Engineer: The target is a bacterial enamine/imine deaminase: MKQLISTPHATDWGDIPHSQGVAVPGLVFVSGQLGVDLETGKPAQGIHAQTEAVLRQIQAILEAAGCGMADVVKTNCYLTDRGRDYAGFNEIYRKFFPDPSAYPARVTVEVSALAPGCCIEIDAIAVRKIKER

The starting design is a nanobody: EVQLVESGGGTVQPGGSLRLSCEVSGTSIFIHSTGWDRQAPGKQRELVATIRNTGRTYYADSVKGRFAISRDKDKNTVYLEMNNLKPEDTAVYYCDVFAAIRSTGEIEYSWGQGTQVTVSS

In silico complex, binder last:
């Protein structure tokens, strides 16, 4: 019933017990992505680069599941410093969700910590057409 | 705990070479990412080179073709070979790790105290 989604275009955390994404009929759940630059393997510098890295990894996981950013219906966004970073986060977020008539539902909150060096984490839920048996 | 100790810094003339070493304890260097950053006086810290668990490497544009990152599994050591050194390479060089640590299940981002590289005429 459930399908595990994995792609080399998102971070592989080895033995940490998670999947990059999980699909069920009609839905894809994308695990929280961190602002890791896949080229360097280290946190990207600053909220703009980290938000871009997060959203590119979400996009890659959705593509591996056979859907895309336009299919996202919910995002949960976690910042370590909302006062500092909310504006910069939104600036990049709008680039990945450019259609104001189709924004996903969203929550944005401040949390006490994320992985070291990371200032943003985002997870997502997307819809996917149910394939004929 | 993860500890990193850099060595191999020093003073060289322009065009010279140095090899930096970073001994890592508390985890394997075949983790998500290990690498080198540098910080020149009055400047922001900048990425120099990384090597991923897969063996893929990354180099800043300013050092491509002159620097080479490598590692030794038996010594759990990461190296930075620096050739054709220029005055603008003068900085404190820091080794770092960023990875999920198997023994704790935690994500770690640690670096050493640095080693000075000075390129002077």
């Amino acid at each position: 019933m459930k399908q595990l989604i994995s792609t080399p275009h998102a971070t592989d955390w080895g033995d940490i017990p998670h999947s990059q994404g999980v699909a069920v009929p009609g839905l894809v759940f994308v695990s929280g992505q961190l602002g890791v630059d896949l080229e360097t393997g280290k946190p990207a510098q600053g909220i703009h680069a980290q938000t871009e890295a997060v959203l590119r990894q979400i996009q890659a996981i959705l593509e591996a599941a056979g859907c895309g950013m336009a299919d996202v219906v919910k995002t949960n966004c976690y910042l370590t410093d909302r006062g500092r970073d909310y504006a910069g986060f939104n600036e990049i977020y709008r680039k990945f969700f450019p259609d104001p008539s189709a924004y996903p539902a969203r929550v944005t909150v401040e949390v006490s910590a994320l992985a070291p060096g990371c200032c943003i984490e985002i997870d997502a839920i997307a819809v996917r057409k149910i394939k004929e048996r | 705990e993860v500890q990193l100790v850099e060595s191999g810094g020093g003073t060289v003339q322009p065009g010279g070479s140095l090899r930096l070493s970073c001994e890592v304890s508390g985890t394997s260097i075949f983790i998500h990412s290990t690498g080198w950053d540098r910080q020149a006086p009055g400047k922001q810290r900048e990425l120099v080179a990384t090597i991923r668990n897969t063996g893929r490497t990354y180099y800043a544009d300013s050092v491509k073709g002159r620097f080479a990152i490598s590692r030794d599994k038996d010594k759990n050591t990461v190296y930075l070979e620096m050739n054709n050194l220029k005055p603008e390479d003068t900085a404190v060089y820091y080794c770092d790790v960023f990875a999920a640590i198997r023994s704790t299940g935690e994500i770690e981002y640690s670096w050493g105290q640095g080693t000075q590289v000075t390129v002077s005429s």

How does it sit?

Analyst: Every structure and effect here comes from a computed assessment of the interface, not from measurement. Numbering is sequential along each chain, with no antibody scheme.

The nanobody lies against target loops. Its CDR1 and CDR2 hydrogen-bond to the backbone of the target's Leu38, Thr40 and Gly41, while its Asp37 and Asp96 form salt bridges with target Lys42. CDR3 covers a largely hydrophobic patch that includes target Trp13, Ile16, Pro43 and Pro116.

Engineer: Take Ser33 to Arg, in CDR1. Is that a tighter or a looser binder?

Analyst: Much looser, by prediction. Serine hydrogen-bonds to the backbone of target Thr40 and rests against Gly41. With arginine, no reliable binding mode emerges; it may be too long for such close quarters.

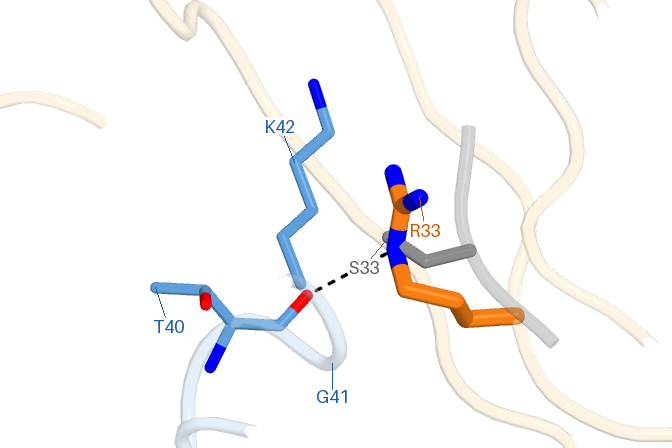
Ser33 to Arg beside target Thr40, Gly41 and Lys42, with the old side chain gray, the new one orange and target residues blue. Dashes in these pictures mark polar contacts in a single prediction; some don't hold up in repeat predictions, and the text doesn't count them.

Engineer: Claim: Arg52 to Tyr, in CDR2, binds about as well as the parent sequence, our best so far. True or false?

Analyst: False; predicted binding is far worse. Arginine hydrogen-bonds to the backbone of target Leu38. The variant cannot be placed with confidence, so contacts don't reveal the cause.

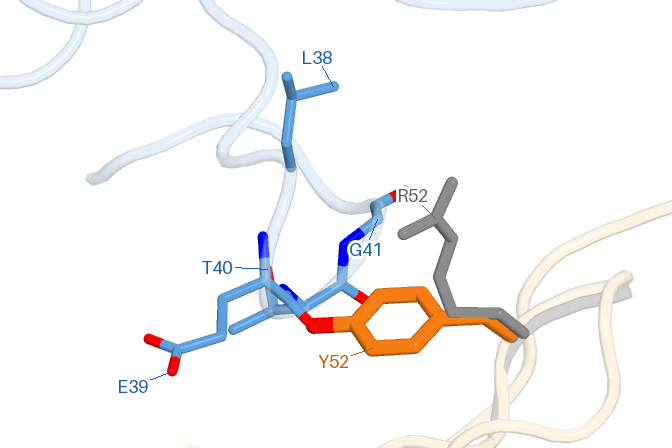
Arg52 to Tyr, overlaid on the earlier design's pose, near target Leu38 through Gly41.

Engineer: Asn53 to His, Tyr58 to Trp and Tyr109 to Trp together: keep or toss?

Analyst: Keep; predicted binding improves, and all three enter the parent sequence. In CDR2, position 53 has no consistent contact either way, and Trp58 covers target Glu39 and Thr40 as tyrosine does. In CDR3, the larger Trp109 retains target Lys42, Pro43 and Pro116 and adds Gly117. No single mutation can take the credit.

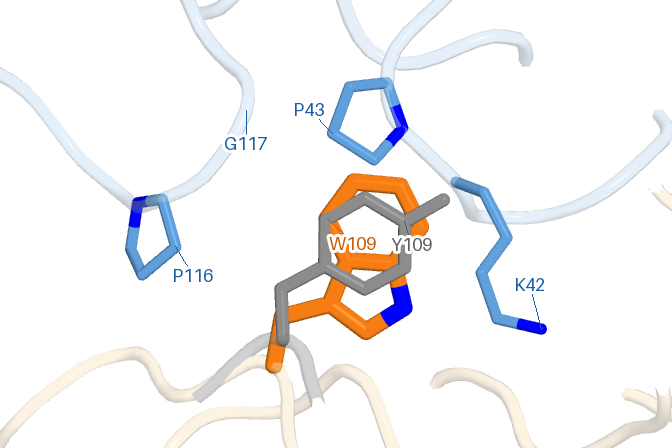
Tyr109 to Trp with target Lys42, Pro43, Pro116 and Gly117.

Engineer: Is Ala100 to Phe, in CDR3, favourable or unfavourable?

Analyst: Favourable in the prediction, so it joins the parent sequence. Alanine touches target Trp13 and Ile16, whereas phenylalanine lies against Asp15 and Ile16. The binder's Ile107 also regains a contact with target Pro116, lost in the previous step. The ring plausibly buries more of this loop than a methyl can.

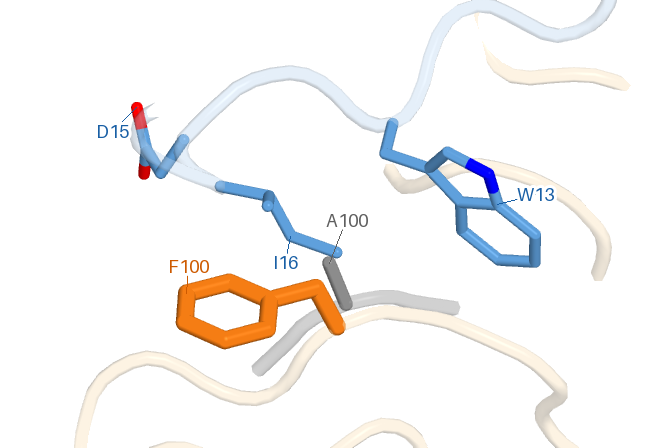
Ala100 to Phe with target Trp13, Asp15 and Ile16.

Engineer: Would Phe98 to Leu, also in CDR3, improve, impair or maintain binding?

Analyst: It likely impairs it severely. Phe98 nestles among target Trp13, Val36, Lys42 and Pro43, and the leucine variant has no dependable pose. Hydrophobicity alone seems insufficient here; the ring's size and flatness probably matter.

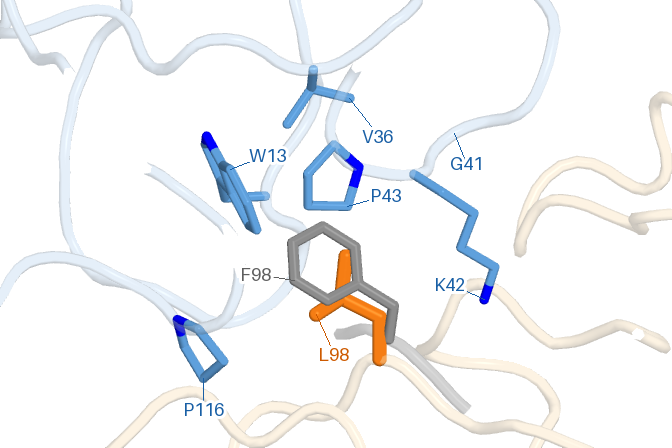
Phe98 to Leu among target Trp13, Val36, Gly41, Lys42, Pro43 and Pro116.

Engineer: What about reverting Trp58 to Tyr: tighter or looser?

Analyst: Neither; predicted affinity roughly matches the parent sequence, which retains Trp58. Both rings lie over target Glu39 and Thr40, suggesting that either aromatic serves and that this mutation contributes little to the earlier triple's gain.

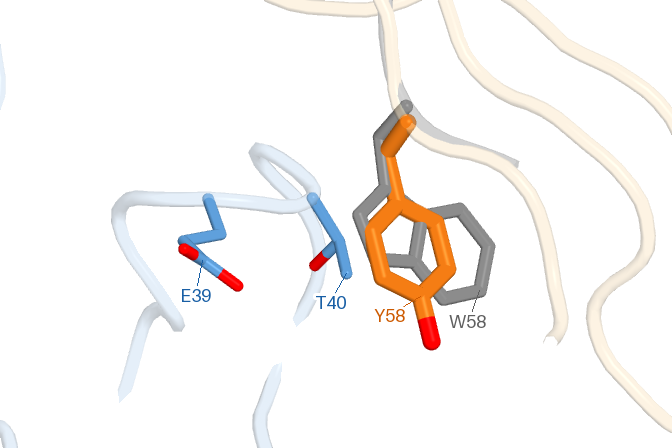
Trp58 to Tyr over target Glu39 and Thr40.

Engineer: True or false: Arg102 to Lys, in CDR3, leaves binding about equal.

Analyst: True, as modelled, and Arg102 stays. Arginine forms a salt bridge with target Asp15, while lysine only grazes it. That charge pair apparently adds little.

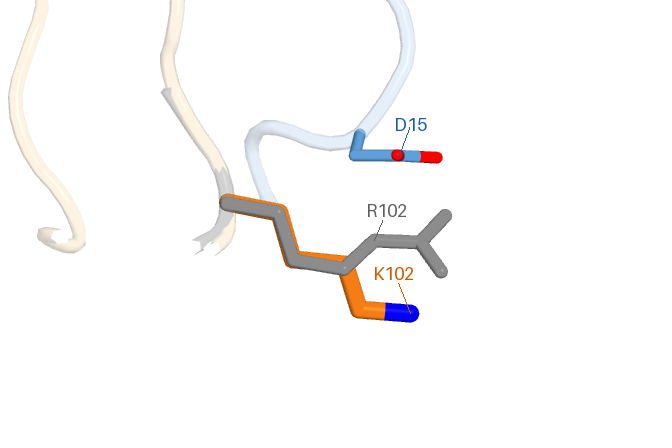
Arg102 to Lys near target Asp15.

Engineer: Arg52 to Tyr again, on the present parent sequence: keep or toss?

Analyst: Either; predicted binding is essentially unaffected, so arginine remains. Tyrosine preserves the hydrogen bond to target Leu38's backbone and the contact with Gly41, and adds backbone bonds to Glu39 and Gly41. Those extra bonds bring no evident gain. Still, a mutation that is very costly in the starting design is tolerated here, so the background matters.

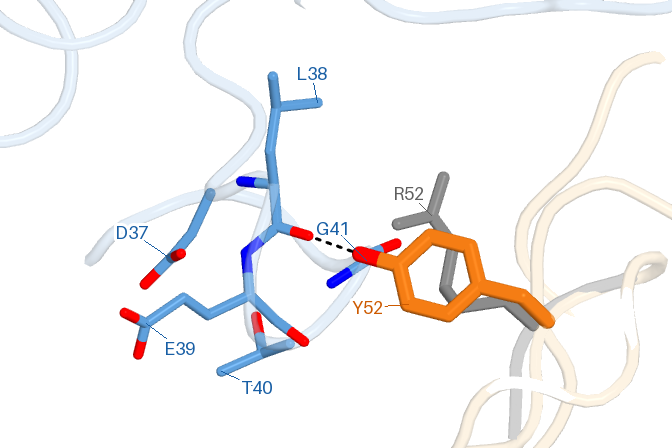
Arg52 to Tyr along target Asp37 through Gly41.

Engineer: Does Arg102 to Asn look favourable or unfavourable?

Analyst: Neither; it is predicted to be neutral and isn't carried forward. Asparagine replaces the salt bridge to target Asp15 with a hydrogen bond and close contact. A positive charge seems optional here.

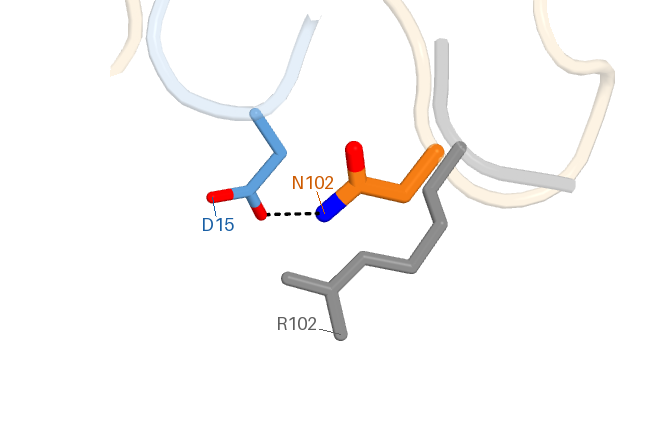
Arg102 to Asn near target Asp15.

Engineer: Estimate the effect of Asp96 to Phe, at the base of CDR3.

Analyst: It likely impairs binding badly. Aspartate pairs with target Lys42; phenylalanine touches that lysine but cannot balance its charge. The binder's Ser33 also loses a hydrogen bond it makes to Lys42 in the parent sequence. Binder Asp37 picks up a salt bridge to the lysine, apparently without compensating.

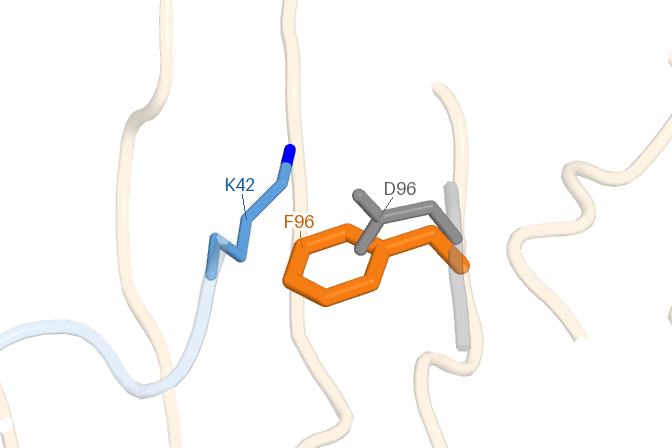
Asp96 to Phe beside target Lys42.

Engineer: And Ser33 to Arg on this parent sequence: tighter or looser?

Analyst: Predicted to be far looser again. Arginine reaches the backbone of target Asp12 and Gly41 but gives up serine's hydrogen bonds to Thr40 and Lys42. The binder's neighbouring His32 loses its hold on Gly41 too, which suggests the long side chain disturbs CDR1's fit.

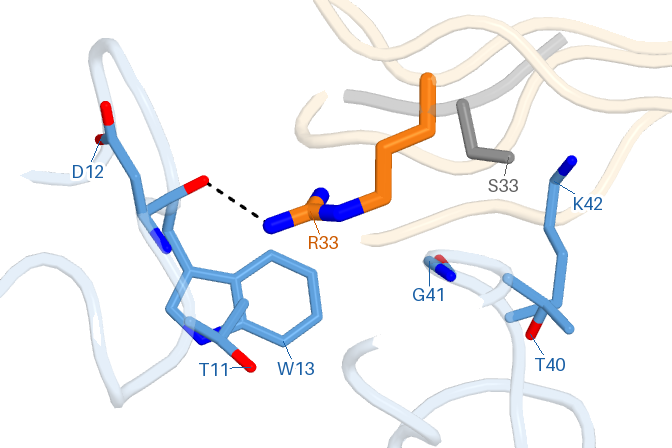
Ser33 to Arg between target Thr11 through Trp13 and Thr40 through Lys42.

Engineer: Claim: Arg52 to Phe binds about as well as the parent sequence.

Analyst: False; it is predicted to bind better and becomes the parent sequence. Phenylalanine drops the hydrogen bond to target Leu38 but stays against Gly41. Nearby, binder His32 reaches target Thr11, binder His53 meets Asp12, and binder Ser33 shifts its backbone bond from Thr40 to Gly41. A ring may sit well on glycine's exposed backbone, but tyrosine gives no such gain, so the neighbours' adjustment may matter too.

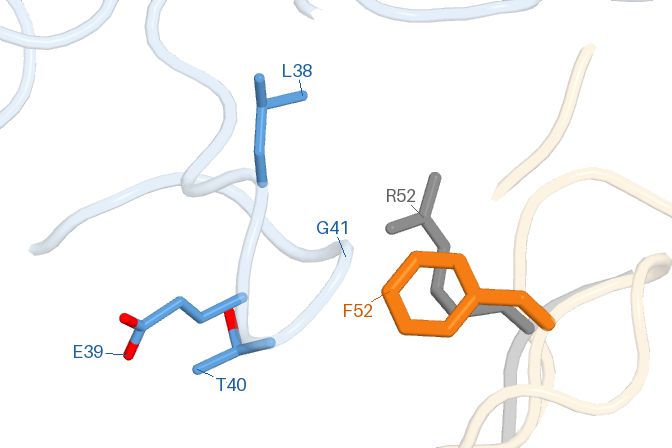
Arg52 to Phe along target Leu38 through Gly41.

Engineer: Gly35 to Ile, Phe100 to Tyr and Arg102 to Asp: keep or toss?

Analyst: Toss; predicted binding worsens sharply, with no trustworthy pose. Isoleucine adds bulk in CDR1 where glycine just brushes target Lys42. Tyrosine adds a hydroxyl to the ring lying on target Asp15, Ile16 and Pro17, and Asp102 could repel Asp15. Any of them might be responsible.

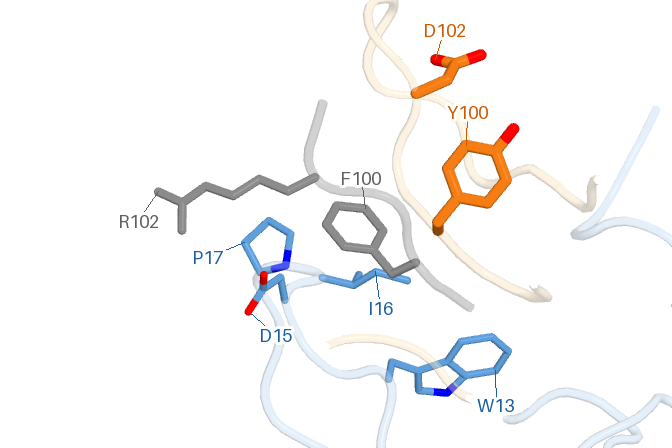
Phe100 to Tyr and Arg102 to Asp near target Trp13, Asp15, Ile16 and Pro17.

Engineer: Are Thr50 to Asn, Trp58 to Ser and Phe100 to Lys favourable together?

Analyst: Strongly unfavourable, as computed. In CDR2, Asn50 keeps threonine's backbone bond to target Thr40 and adds a bond to Lys42, but loses the packing against Thr40. Ser58 swaps a ring's coverage for a bond to target Glu39's backbone, and Lys100 touches only Ile16. The polar contacts seemingly cannot replace the lost packing, though the individual effects are inseparable.

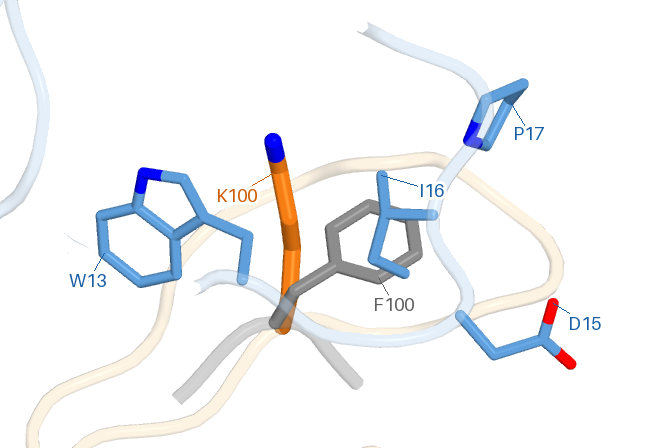
Phe100 to Lys near target Trp13, Asp15, Ile16 and Pro17.

Engineer: Does Ile107 to Met, in CDR3, improve, impair or maintain binding?

Analyst: It likely causes a large loss. Isoleucine fits against target Trp13, Ile16, Ala115 and Pro116; methionine retains only Trp13 and Ala115, and CDR1 contacts slip too. The compact, branched shape probably fills this spot better than a flexible chain.

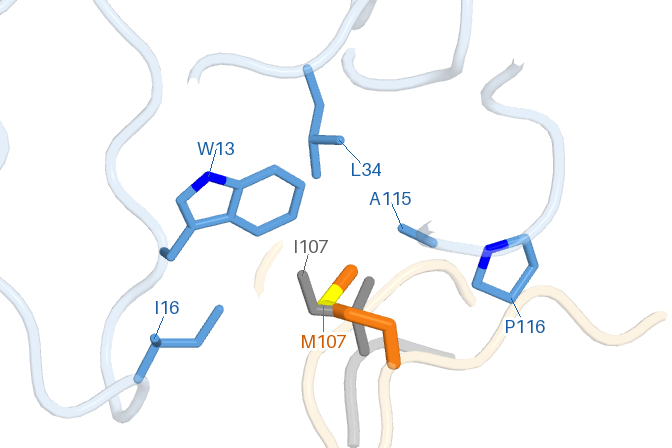
Ile107 to Met among target Trp13, Ile16, Leu34, Ala115 and Pro116.

Engineer: His53 to Phe, Asp96 to Tyr and Arg102 to Lys: tighter or looser?

Analyst: Far looser in the prediction, with no credible placement. The residues replaced contact target Asp12, Lys42 and Asp15, respectively. Lys102 alone looks neutral, while an aromatic at 96 is costly, so losing Asp96 is the leading suspect. Phe53 may also contribute.

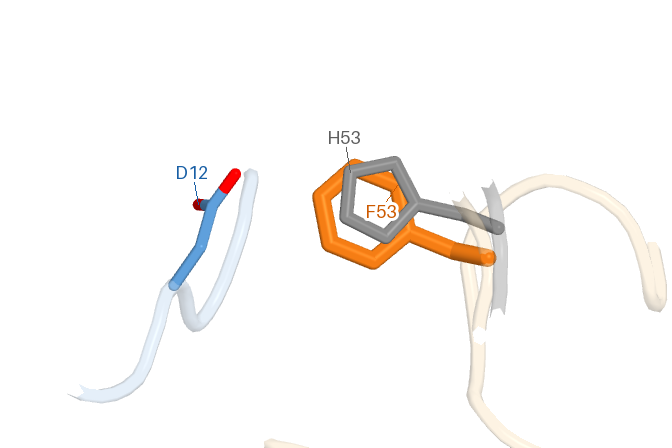
His53 to Phe, overlaid on the earlier design's pose, near target Asp12.

Engineer: True or false: Ala99 to Val, in CDR3, leaves binding about equal.

Analyst: False; modelled binding is much worse. Alanine only skims target Trp13, and valine makes no lasting contact. Yet binder His32 loses target Thr11 and Gly41, so the branching may disturb how CDR3 and CDR1 sit together.

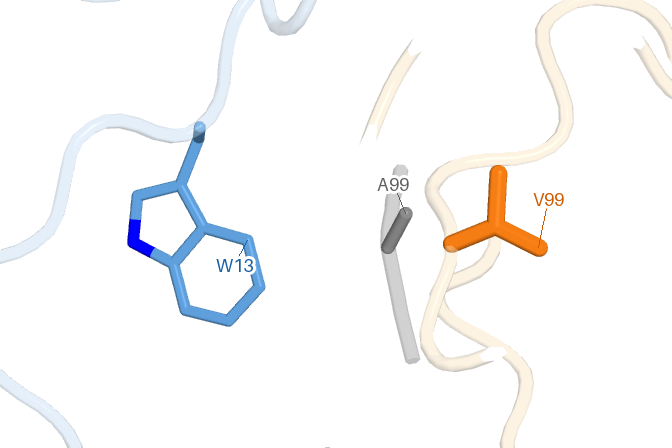
Ala99 to Val near target Trp13.

Engineer: Thr34 to Val, Phe98 to Ile and Ile107 to Pro: keep or toss?

Analyst: Toss; predicted binding falls steeply and the pose is uncertain. Thr34, in CDR1, hardly meets target Lys42, but Phe98 and Ile107 both press against target Trp13 and the surrounding patch. Losing the ring or constraining CDR3 with proline could each be damaging, though neither is isolated here.

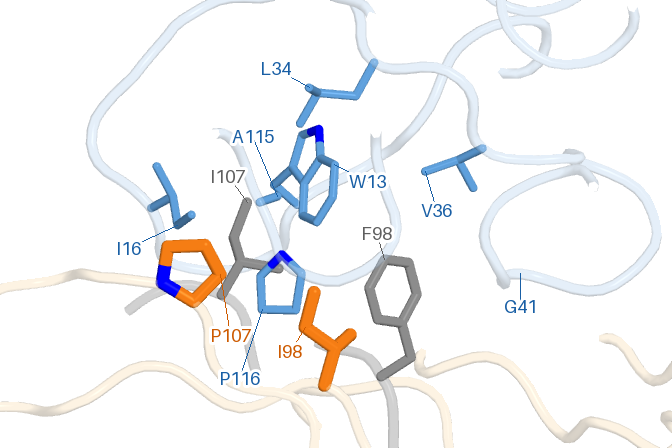
Phe98 to Ile and Ile107 to Pro among target Trp13, Ile16, Leu34, Val36, Gly41, Ala115 and Pro116.

Engineer: Which design comes out best overall?

Analyst: The one carrying Phe52, His53, Trp58, Phe100 and Trp109. It has a confidently modelled interface and is predicted to bind far better than the start.

Its sequence is: EVQLVESGGGTVQPGGSLRLSCEVSGTSIFIHSTGWDRQAPGKQRELVATIFHTGRTWYADSVKGRFAISRDKDKNTVYLEMNNLKPEDTAVYYCDVFAFIRSTGEIEWSWGQGTQVTVSS

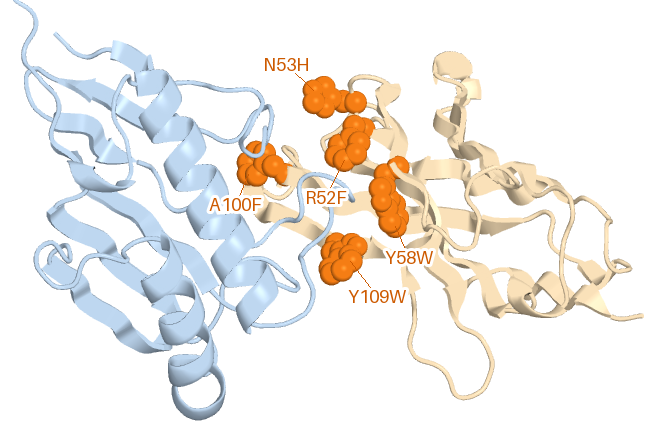
The whole final complex, with the target pale blue, the binder pale orange and side chains that differ from the start as orange spheres.

Engineer: So what does this target want from a binder?

Analyst: The predictions favour shaped hydrophobic side chains on its loops: Phe98 and Ile107 around target Trp13, Phe100 against Ile16, and Phe52 over Gly41. Trp109 covers target Pro43 and Pro116, though its own benefit is unresolved, and either tryptophan or tyrosine suits position 58.

They also favour Asp96 to pair with target Lys42, a small hydrogen-bonding Ser33 beside the same loop, and a small Ala99. Position 102 accepts arginine, lysine or asparagine. Avoid bulk at 33 and 99, an aromatic at 96, leucine at 98 and methionine at 107, and don't assume that extra hydrogen bonds will make up for lost packing.